# Antibody replacements against phosphocarrier protein HPr

Target, phosphocarrier protein HPr from Bacteroidota: MISKDYVIYSAAGIHARPATALIKLAKTYQSVISLKKGDKTVRLNSMLNILAMATQAGDTLTVLVEGPDETEAAAAIDTFFTEQLKNL

Starting antibody Fv, numbered sequentially along each chain: VH: EVQLVESGGGLVQPGGSLRLSCAASGFSISNYSIHWVRQAPGKGLEWVASINLIFGFTSYADSVKGRFTISADTSKNTAYLQMNSLRAEDTAVYYCARNIWPTSRWVNLNALAYWGQGTLVTVSS VL: DIQMTQSPSSLSASVGDRVTITCRASQSPSYNSVAWYQQKPGKAPKLLIYSASYLQSGVPSRFSGSRSGTDFTLTISSLQPEDFATYYCQQSGYYSILTFGQGTKVELK

This is the structural model for those sequences.
């Protein structure tokens, strides 16, 4: 299992558009991907669960990845949070 | 303060069974992985089994597959190792250990930051 | 699984010596997934280094880790009396499968 913390700078946080993009990203990999904020952990397979985290600017999210293609999944996740999220 | 306390070790005959417990305090095991690592007298460290409570995965060393079962009870904050069909080569001190916490960079979490003091299992005919 | 070949199996050294211990992985570990442990007789192992080169909290700065390809190195820059112990490397794969090296005993010369 690998993980990385991300500080969320987006003023809108993780709303429906970025949540949709994350679910689509997660579907392309065999690895299981989850988001953790505080004591809440959710799989990247449910729009409702991702939105229920109520992620805001300044929050820290932990991304957790486990599986045979976790290296590839991690690279895609890193691109999402560092490059793509700010445009969504 | 993070603590892990193993119990349930003892003397058992070959073919017998034991259940080890790893009682955790200062953290919730549901947020981590718990590992069993053993050390035969005068020998090195050998990984035995892991449970990842975030994803619900279990993994076993080939030497114990089919004989040992790792489990957890999150309501008791305790992990277990059920050891069946015990052999003389299973004689060791058994440690439970917890993984490290995430950082700002991608990291494999399976470096073992916290260890119990171990429980001795002796399998003799 | 990745196998870890640790060398030397033992060494003798004096206080103040620079000590180097090497582990070779049979395959390249992702994310520098190698850790180093110190163990004293009758005690549980203590984590020194994680992710090949990151110092665990509370570990003295004389300990360092490095990677060159599939070779991983633990270095003690100036050996202290409390550093006489056995040292283990450990690799981790996906699904929490772990592999330890055979260990290196560091003894007082």
């Amino acid at each position: 299992m690998i993980s990385k913390d991300y500080v969320i700078y987006s003023a809108a946080g993780i709303h429906a558009r970025p949540a949709t993009a994350l679910i689509k990203l997660a579907k392309t990999y065999q690895s299981v991907i989850s988001l953790k904020k505080g004591d809440k952990t959710v799989r990247l397979n449910s729009m409702l669960n991702i939105l229920a985290m109520a992620t805001q600017a300044g929050d820290t999210l932990t991304v957790l990845v486990e599986g045979p293609d976790e290296t590839e999944a991690a690279a895609a996740i890193d691109t999402f949070f560092t490059e793509q999220l700010k445009n969504l | 303060e993070v603590q892990l306390v193993e119990s349930g070790g003892g003397l058992v005959q070959p073919g017998g069974s034991l259940r080890l417990s790893c009682a955790a305090s200062g953290f919730s095991i549901s947020n981590y992985s718990i590992h069993w690592v053993r050390q035969a007298p005068g020998k090195g460290l050998e990984w035995v089994a892991s449970i990842n409570l975030i994803f619900g995965f279990t993994s076993y060393a080939d030497s114990v597959k089919g004989r040992f079962t790792i489990s957890a009870d999150t309501s008791k904050n305790t992990a277990y190792l059920q050891m069946n069909s015990l052999r003389a080569e299973d004689t060791a001190v058994y440690y439970c250990a917890r993984n490290i916490w995430p950082t700002s960079r991608w990291v494999n979490l399976n470096a073992l930051a916290y260890w119990g003091q171990g429980t001795l299992v002796t399998v003799s005919s | 699984d990745i196998q870890m070949t640790q060398s030397p199996s033992s060494l003798s050294a004096s206080v103040g010596d620079r000590v180097t211990i090497t582990c070779r992985a049979s395959q390249s570990p992702s994310y520098n997934s190698v850790a180093w442990y110190q163990q004293k007789p009758g005690k549980a192992p203590k984590l020194l280094i994680y992710s090949a080169s990151y110092l665990q909290s509370g570990v003295p700065s004389r300990f360092s880790g490095s990677r060159s390809g599939t070779d991983f190195t633990l270095t003690i820059s100036s050996l202290q009396p409390e550093d006489f112990a056995t040292y283990y490397c450990q690799q981790s794969g996906y699904y929490s499968i772990l592999t330890f090296g055979q260990g290196t005993k560091v003894e007082l010369k």

All structures and binding effects here are model predictions, so experiments might show something different.

## Mutant 1

Replacement: light-chain Y to L at position 94; predicted classification: affinity-enhancing. In CDR-L3, Y94 rests on the target's G67–P68 loop. Leucine holds those contacts and adds target E70, although light-chain Y95 slips off G67 and P68. A branched aliphatic group may fit this turn better than a flat ring. L94 enters the baseline.

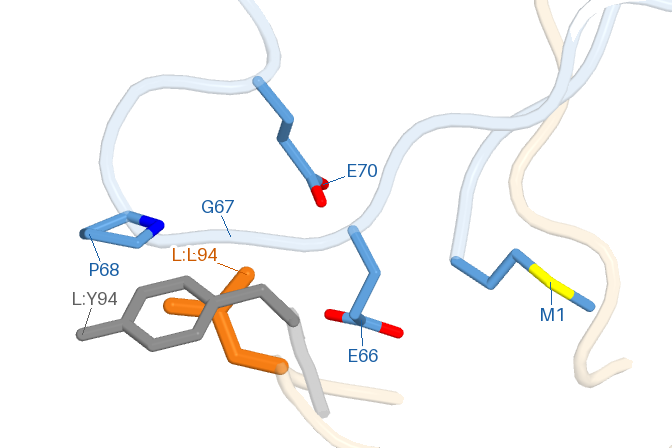
Light-chain Y to L at position 94 near target G67, P68 and E70, with the old side chain gray, the new one orange and target residues blue. Throughout, dashed lines are the polar contacts of just the one model drawn; some don't hold up in repeat predictions, and the text doesn't count them.

## Mutant 2

There is reason to expect that heavy-chain F to R at position 57, with W to K at position 106, makes binding much weaker. F57 in CDR-H2 lies against target E66. W106 in CDR-H3 nestles among target I2, S3, K4, Y6, V63, V65, A74 and I77, hydrogen-bonding to Y6 and D78. The mutant cannot be placed reliably. Lysine is probably a poor match for that largely nonpolar pocket, but this pair does not separate the replacements. Both are dropped.

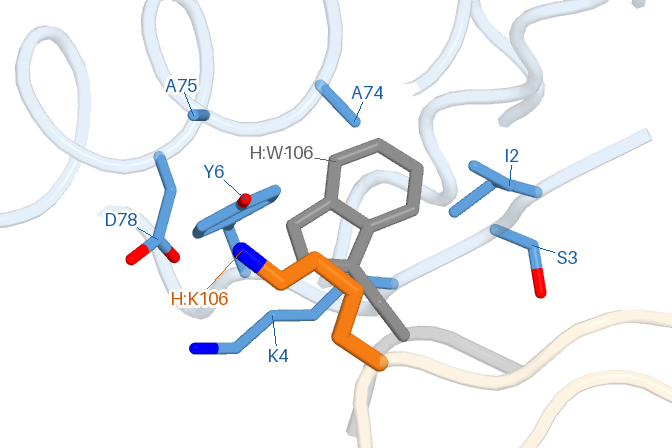
Heavy-chain W to K at position 106, with target I2, K4, Y6, A74 and D78.

## Mutant 3

With heavy-chain F to Y at position 57, predicted recognition of the target is better. The ring still leans on target E66 and now hydrogen-bonds to it, while heavy-chain F55 loses a backbone hydrogen bond to target R43. Giving the carboxylate a polar partner plausibly explains the gain. Y57 is carried forward.

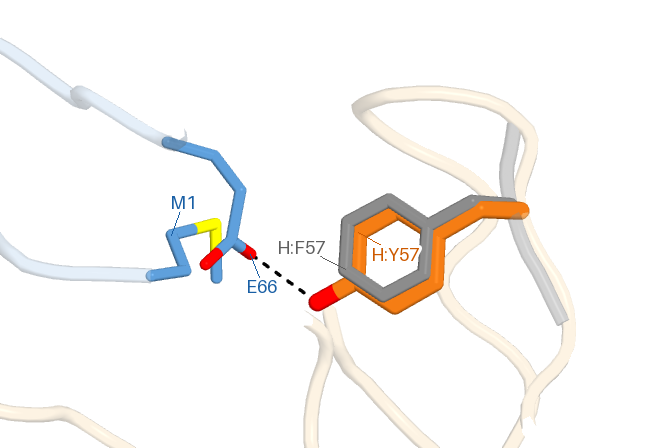
Heavy-chain F to Y at position 57, beside target M1 and E66.

## Mutant 4

Computed against the baseline, heavy-chain V to A at position 107 is negative for binding. Both residues pair with target S3 through the backbone. Heavy-chain F55 regains its R43 bond but leaves target S34. These contacts do not clearly explain the loss; valine's preference for an extended backbone may help shape CDR-H3. V107 stays.

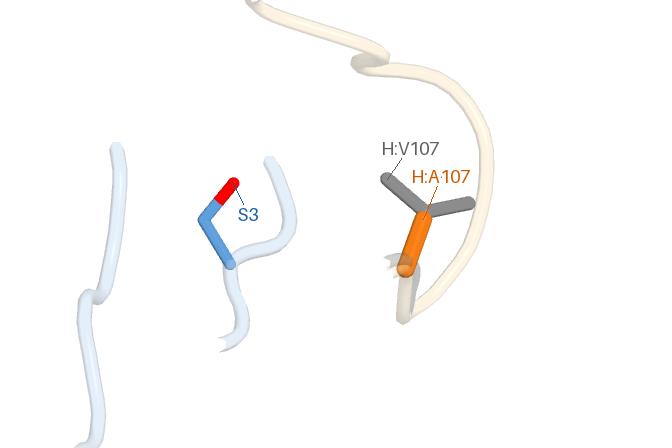
Heavy-chain V to A at position 107, next to target S3.

## Mutant 5

Flagging heavy-chain S to G at position 104 with light-chain L to Y at position 94: predicted to be much looser than the baseline. S104 only grazes target K4, and glycine grazes K4 and D5. Heavy-chain T103 loses its backbone bond to target D5, and F55 leaves S34. Y94 trades target E70 for P68, reversing an earlier favorable replacement. Glycine may also loosen CDR-H3, so both could contribute. Neither is kept.

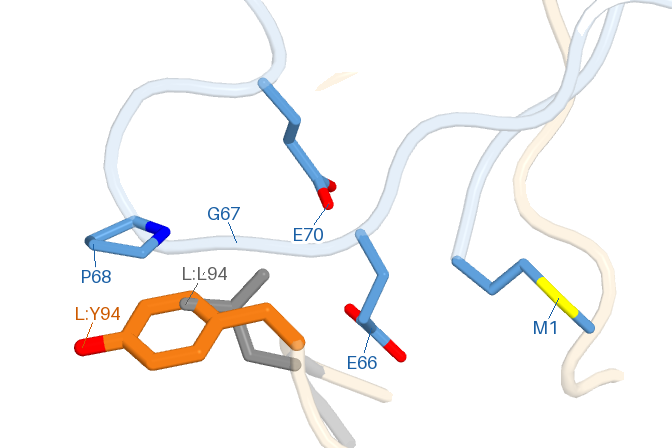
Light-chain L to Y at position 94, with target G67, P68 and E70.

## Mutant 6

Replacements: heavy-chain N to S at positions 52 and 108; predicted classification: strongly affinity-reducing. N52 in CDR-H2 brushes target M1 and E66, while serine brushes only M1. Either residue at 108 lightly meets target M1 and I2. Heavy-chain F55 again swaps S34 packing for the R43 bond. Such small shifts leave the large loss unexplained, though one or both asparagines may support the loops. Both are retained.

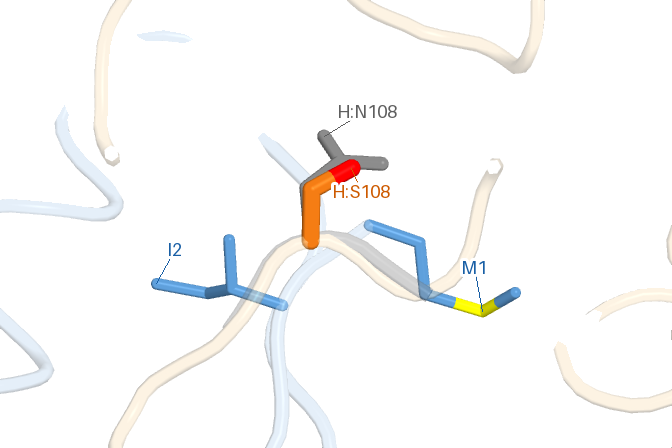
Heavy-chain N to S at position 108, near target M1 and I2.

## Mutant 7

There is reason to expect that heavy-chain L to W at position 109 makes binding weaker. Like leucine, tryptophan pairs with the backbone of target M1 and sits against M1 and S3. It also reaches target L64, but heavy-chain F55 loses target V65. The indole may crowd its neighbors, offsetting the extra contact. L109 remains.

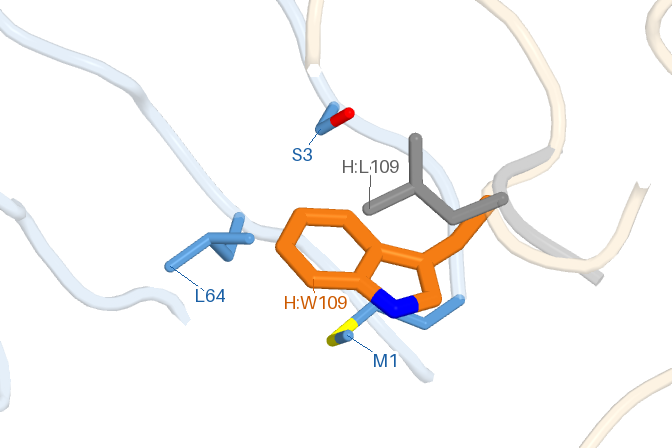
Heavy-chain L to W at position 109, with target M1, S3 and L64.

## Mutant 8

In the mutant with light-chain L to V at position 94 and Y to T at position 95, predicted recognition is far poorer. L94 touches target G67 and E70, while Y95 packs against target E66 and bonds to it through the backbone. Neither new residue maintains contact, suggesting that these shorter side chains leave CDR-L3 out of reach. The baseline stands.

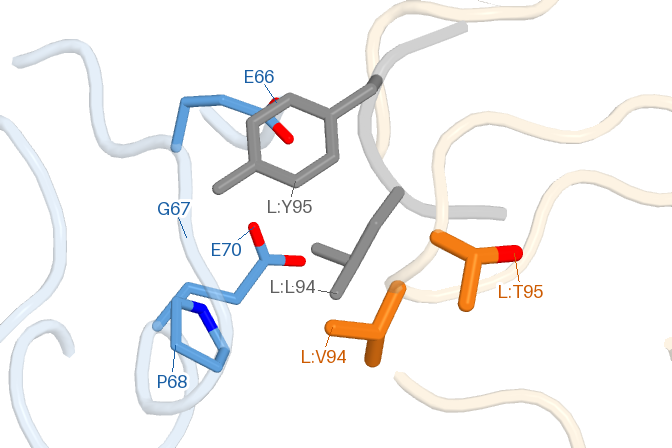
Light-chain L to V at position 94 and Y to T at position 95, facing target E66, G67, P68 and E70.

## Mutant 9

Computed against the baseline, heavy-chain L to M at position 109 with light-chain Y to S at position 95 is strongly negative for binding. Methionine preserves the contacts with target M1 and S3 and adds L64. Serine loses hold of target E66, and light-chain L94 leaves G67. Removing the ring looks the likelier cause, though methionine may share responsibility. Neither goes forward.

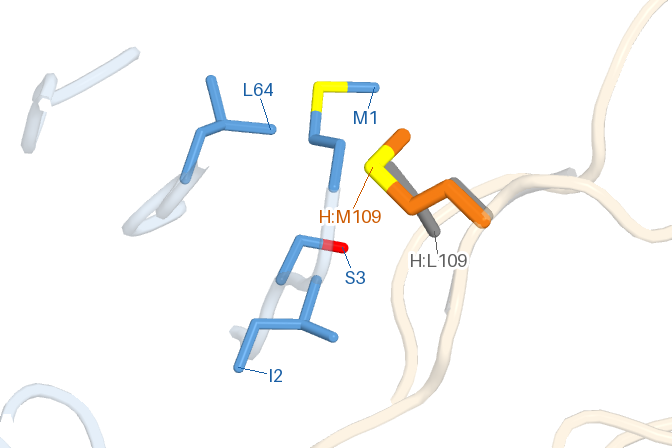
Heavy-chain L to M at position 109, with target M1, I2, S3 and L64.

## Mutant 10

Flagging heavy-chain F to Y at position 55 with S to D at position 104: predicted to be tighter than the baseline. F55 covers target M1, V32, S34, L64, V65 and E66. Tyrosine gives up packing on L64 and V65 but hydrogen-bonds to the backbone of V32, S34 and L64 and to the S34 side chain. This strand surface thus offers both nonpolar and polar partners.

D104 remains peripheral, skimming target K4 and now D5, and heavy-chain N31 gains a hydrogen bond to target K36. The benefit cannot be assigned to either replacement alone. Both join the baseline.

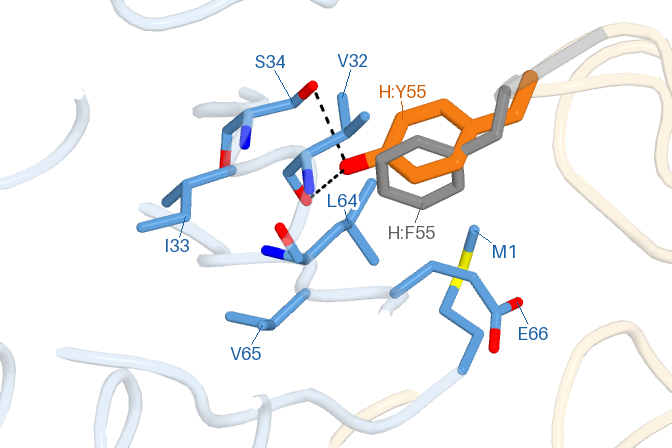
Heavy-chain F to Y at position 55, among target V32, S34, L64, V65 and E66.

## Mutant 11

Replacements: heavy-chain Y to M at position 57 and light-chain Y to L at position 95; predicted classification: strongly affinity-reducing. Both tyrosines engage target E66. Methionine packs there without a hydrogen bond, while leucine loses the backbone bond and hardly reaches it. Heavy-chain N52 gains target M1, but light-chain L94 leaves G67 and Y31 loses a bond to the T71 backbone. Depriving E66 of polar partners probably contributes. Both tyrosines stay.

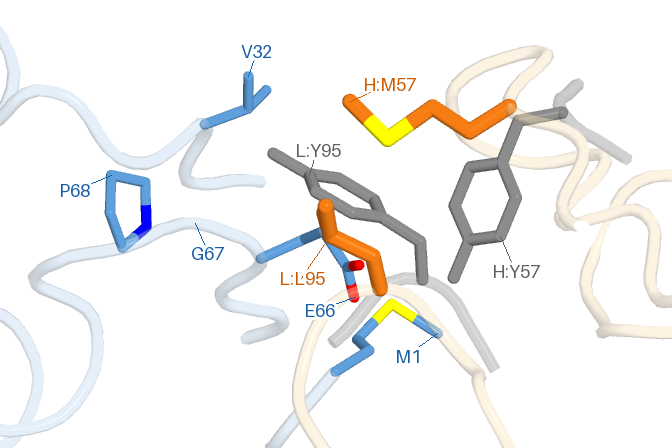
Light-chain Y to L at position 95 and heavy-chain Y to M at position 57, around target E66, G67 and P68.

## Mutant 12

There is reason to expect that heavy-chain N to D at position 31, with W to T at position 101, makes binding stronger. N31 in CDR-H1 hydrogen-bonds to target K36 and D39; aspartate still packs against K36 and forms a salt bridge with it instead. W101 also rests on K36, whereas threonine has no lasting target contact. Light-chain Y31 loses its T71 backbone bond. Charge pairing is an appealing explanation, although removing the bulky ring may also help. Both replacements are adopted.

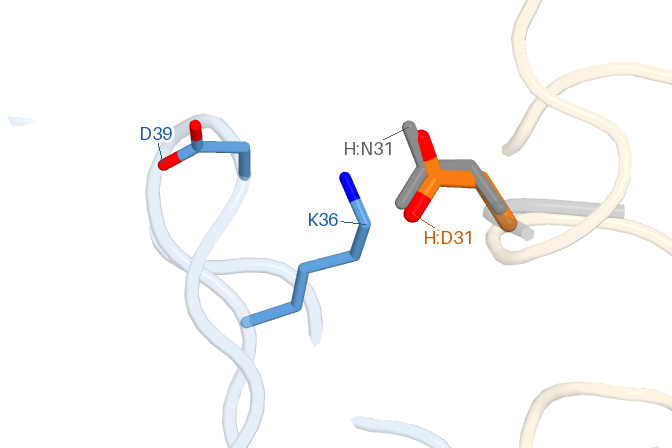
Heavy-chain N to D at position 31, with target K36 and D39.

## Mutant 13

With heavy-chain Y to F at position 55 and Y to R at position 57, predicted recognition is essentially intact. Phenylalanine exchanges tyrosine's hydrogen bonds for packing on target L64 and V65. Arginine turns the hydrogen bond with target E66 into a salt bridge.

Elsewhere, heavy-chain N52 engages target M1 and E66, and D31 loses its salt bridge. Light-chain Y95 swaps its E66 backbone bond for G67 packing. Gains and losses appear to cancel, and the baseline is unchanged.

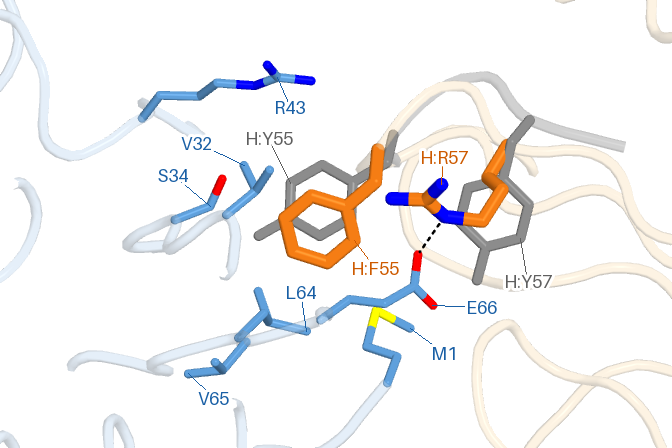
Heavy-chain Y to F at position 55 and Y to R at position 57, with target V32, S34, L64 and E66.

## Mutant 14

Computed against the baseline, heavy-chain Y to R at position 57 alone is flat for binding. The E66 salt bridge forms again, and light-chain Y95 makes the same swap, perhaps offsetting it. Tolerance of arginine here points to K106 as the main problem in mutant 2. The resemblance to mutant 13 also suggests that the Y55 hydroxyl is dispensable, at least beside R57. Y57 is retained.

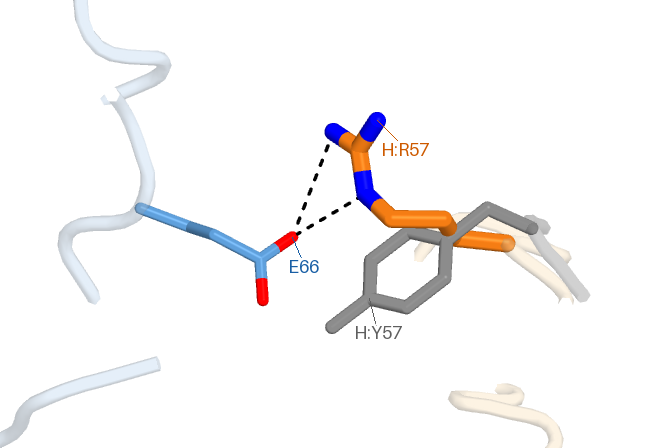
Heavy-chain Y to R at position 57, beside target E66.

## Mutant 15

Flagging heavy-chain Y to W at position 55: probably indistinguishable from the baseline in predicted binding. Tryptophan keeps the hydrogen bond to the target's S34 side chain, loses those to the backbone, and adds packing on L64 and V65. Heavy-chain L109 no longer packs against target M1. Broader coverage seems to compensate for lost polar contacts. Y55 stays.

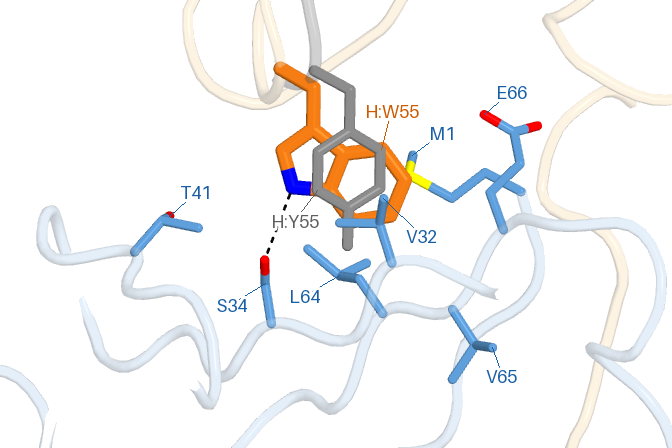
Heavy-chain Y to W at position 55, with target V32, S34, L64, V65 and E66.

## Mutant 16

Replacements: heavy-chain Y to E at position 55 and V to L at position 107; predicted classification: strongly affinity-reducing. No dependable binding arrangement emerges to compare with Y55's strand contacts or V107's backbone bond to target S3. Glutamate would remove the ring and bring negative charge near target E66, while leucine might disturb CDR-H3. Their effects cannot be separated, and both are discarded.

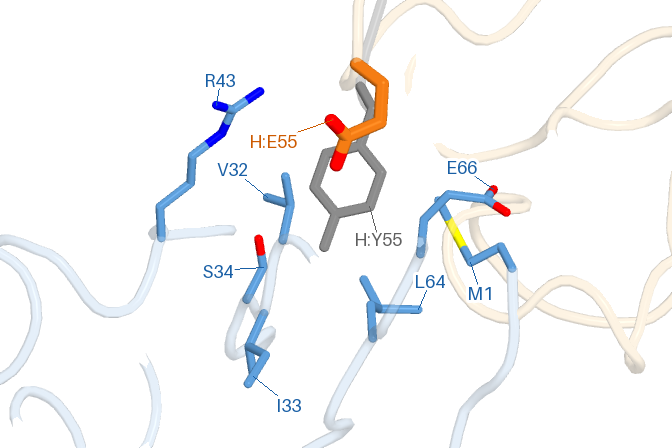
Heavy-chain Y to E at position 55, laid onto the earlier design's pose near target V32, S34, L64 and E66.

## Final design and what HPr favors

Mutant 12 is the best overall, with a confidently modelled interface and far better predicted binding than the start. It carries heavy-chain D31, Y55, Y57, T101 and D104, plus light-chain L94.

Final sequence: VH: EVQLVESGGGLVQPGGSLRLSCAASGFSISDYSIHWVRQAPGKGLEWVASINLIYGYTSYADSVKGRFTISADTSKNTAYLQMNSLRAEDTAVYYCARNITPTDRWVNLNALAYWGQGTLVTVSS VL: DIQMTQSPSSLSASVGDRVTITCRASQSPSYNSVAWYQQKPGKAPKLLIYSASYLQSGVPSRFSGSRSGTDFTLTISSLQPEDFATYYCQQSGLYSILTFGQGTKVELK

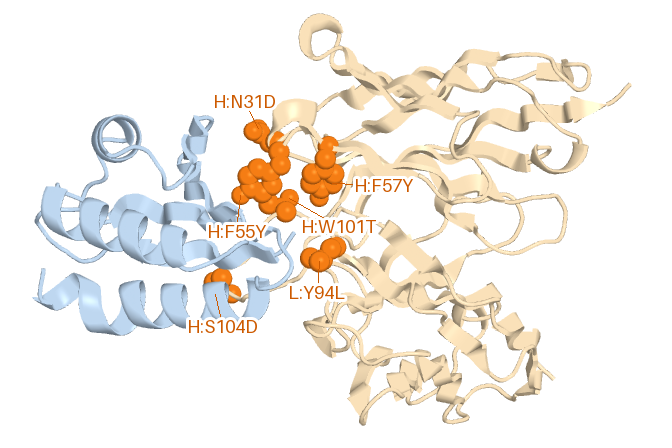
The final complex, with the target pale blue, the binder pale orange and side chains that differ from the start as orange spheres.

The predictions favor heavy-chain W106 in the pocket around target Y6, V63 and I77, supported by backbone pairing of T103, V107 and L109 with the target's N-terminal segment. Heavy-chain 55 suits an aromatic ring over target V32 and S34, with little to choose among those tried. Heavy-chain 57 suits a polar partner for target E66, either tyrosine or arginine. Light-chain L94 and Y95 cover the target's E66–P68 stretch. Heavy-chain D31 complements target K36, though it was tested only with T101.

The predictions disfavor alanine at heavy-chain 107 and tryptophan at 109. Paired replacements also argue, less directly, against lysine at heavy-chain 106, glutamate at 55, glycine at 104, serines at 52 and 108 together, and removing the ring at light-chain 95.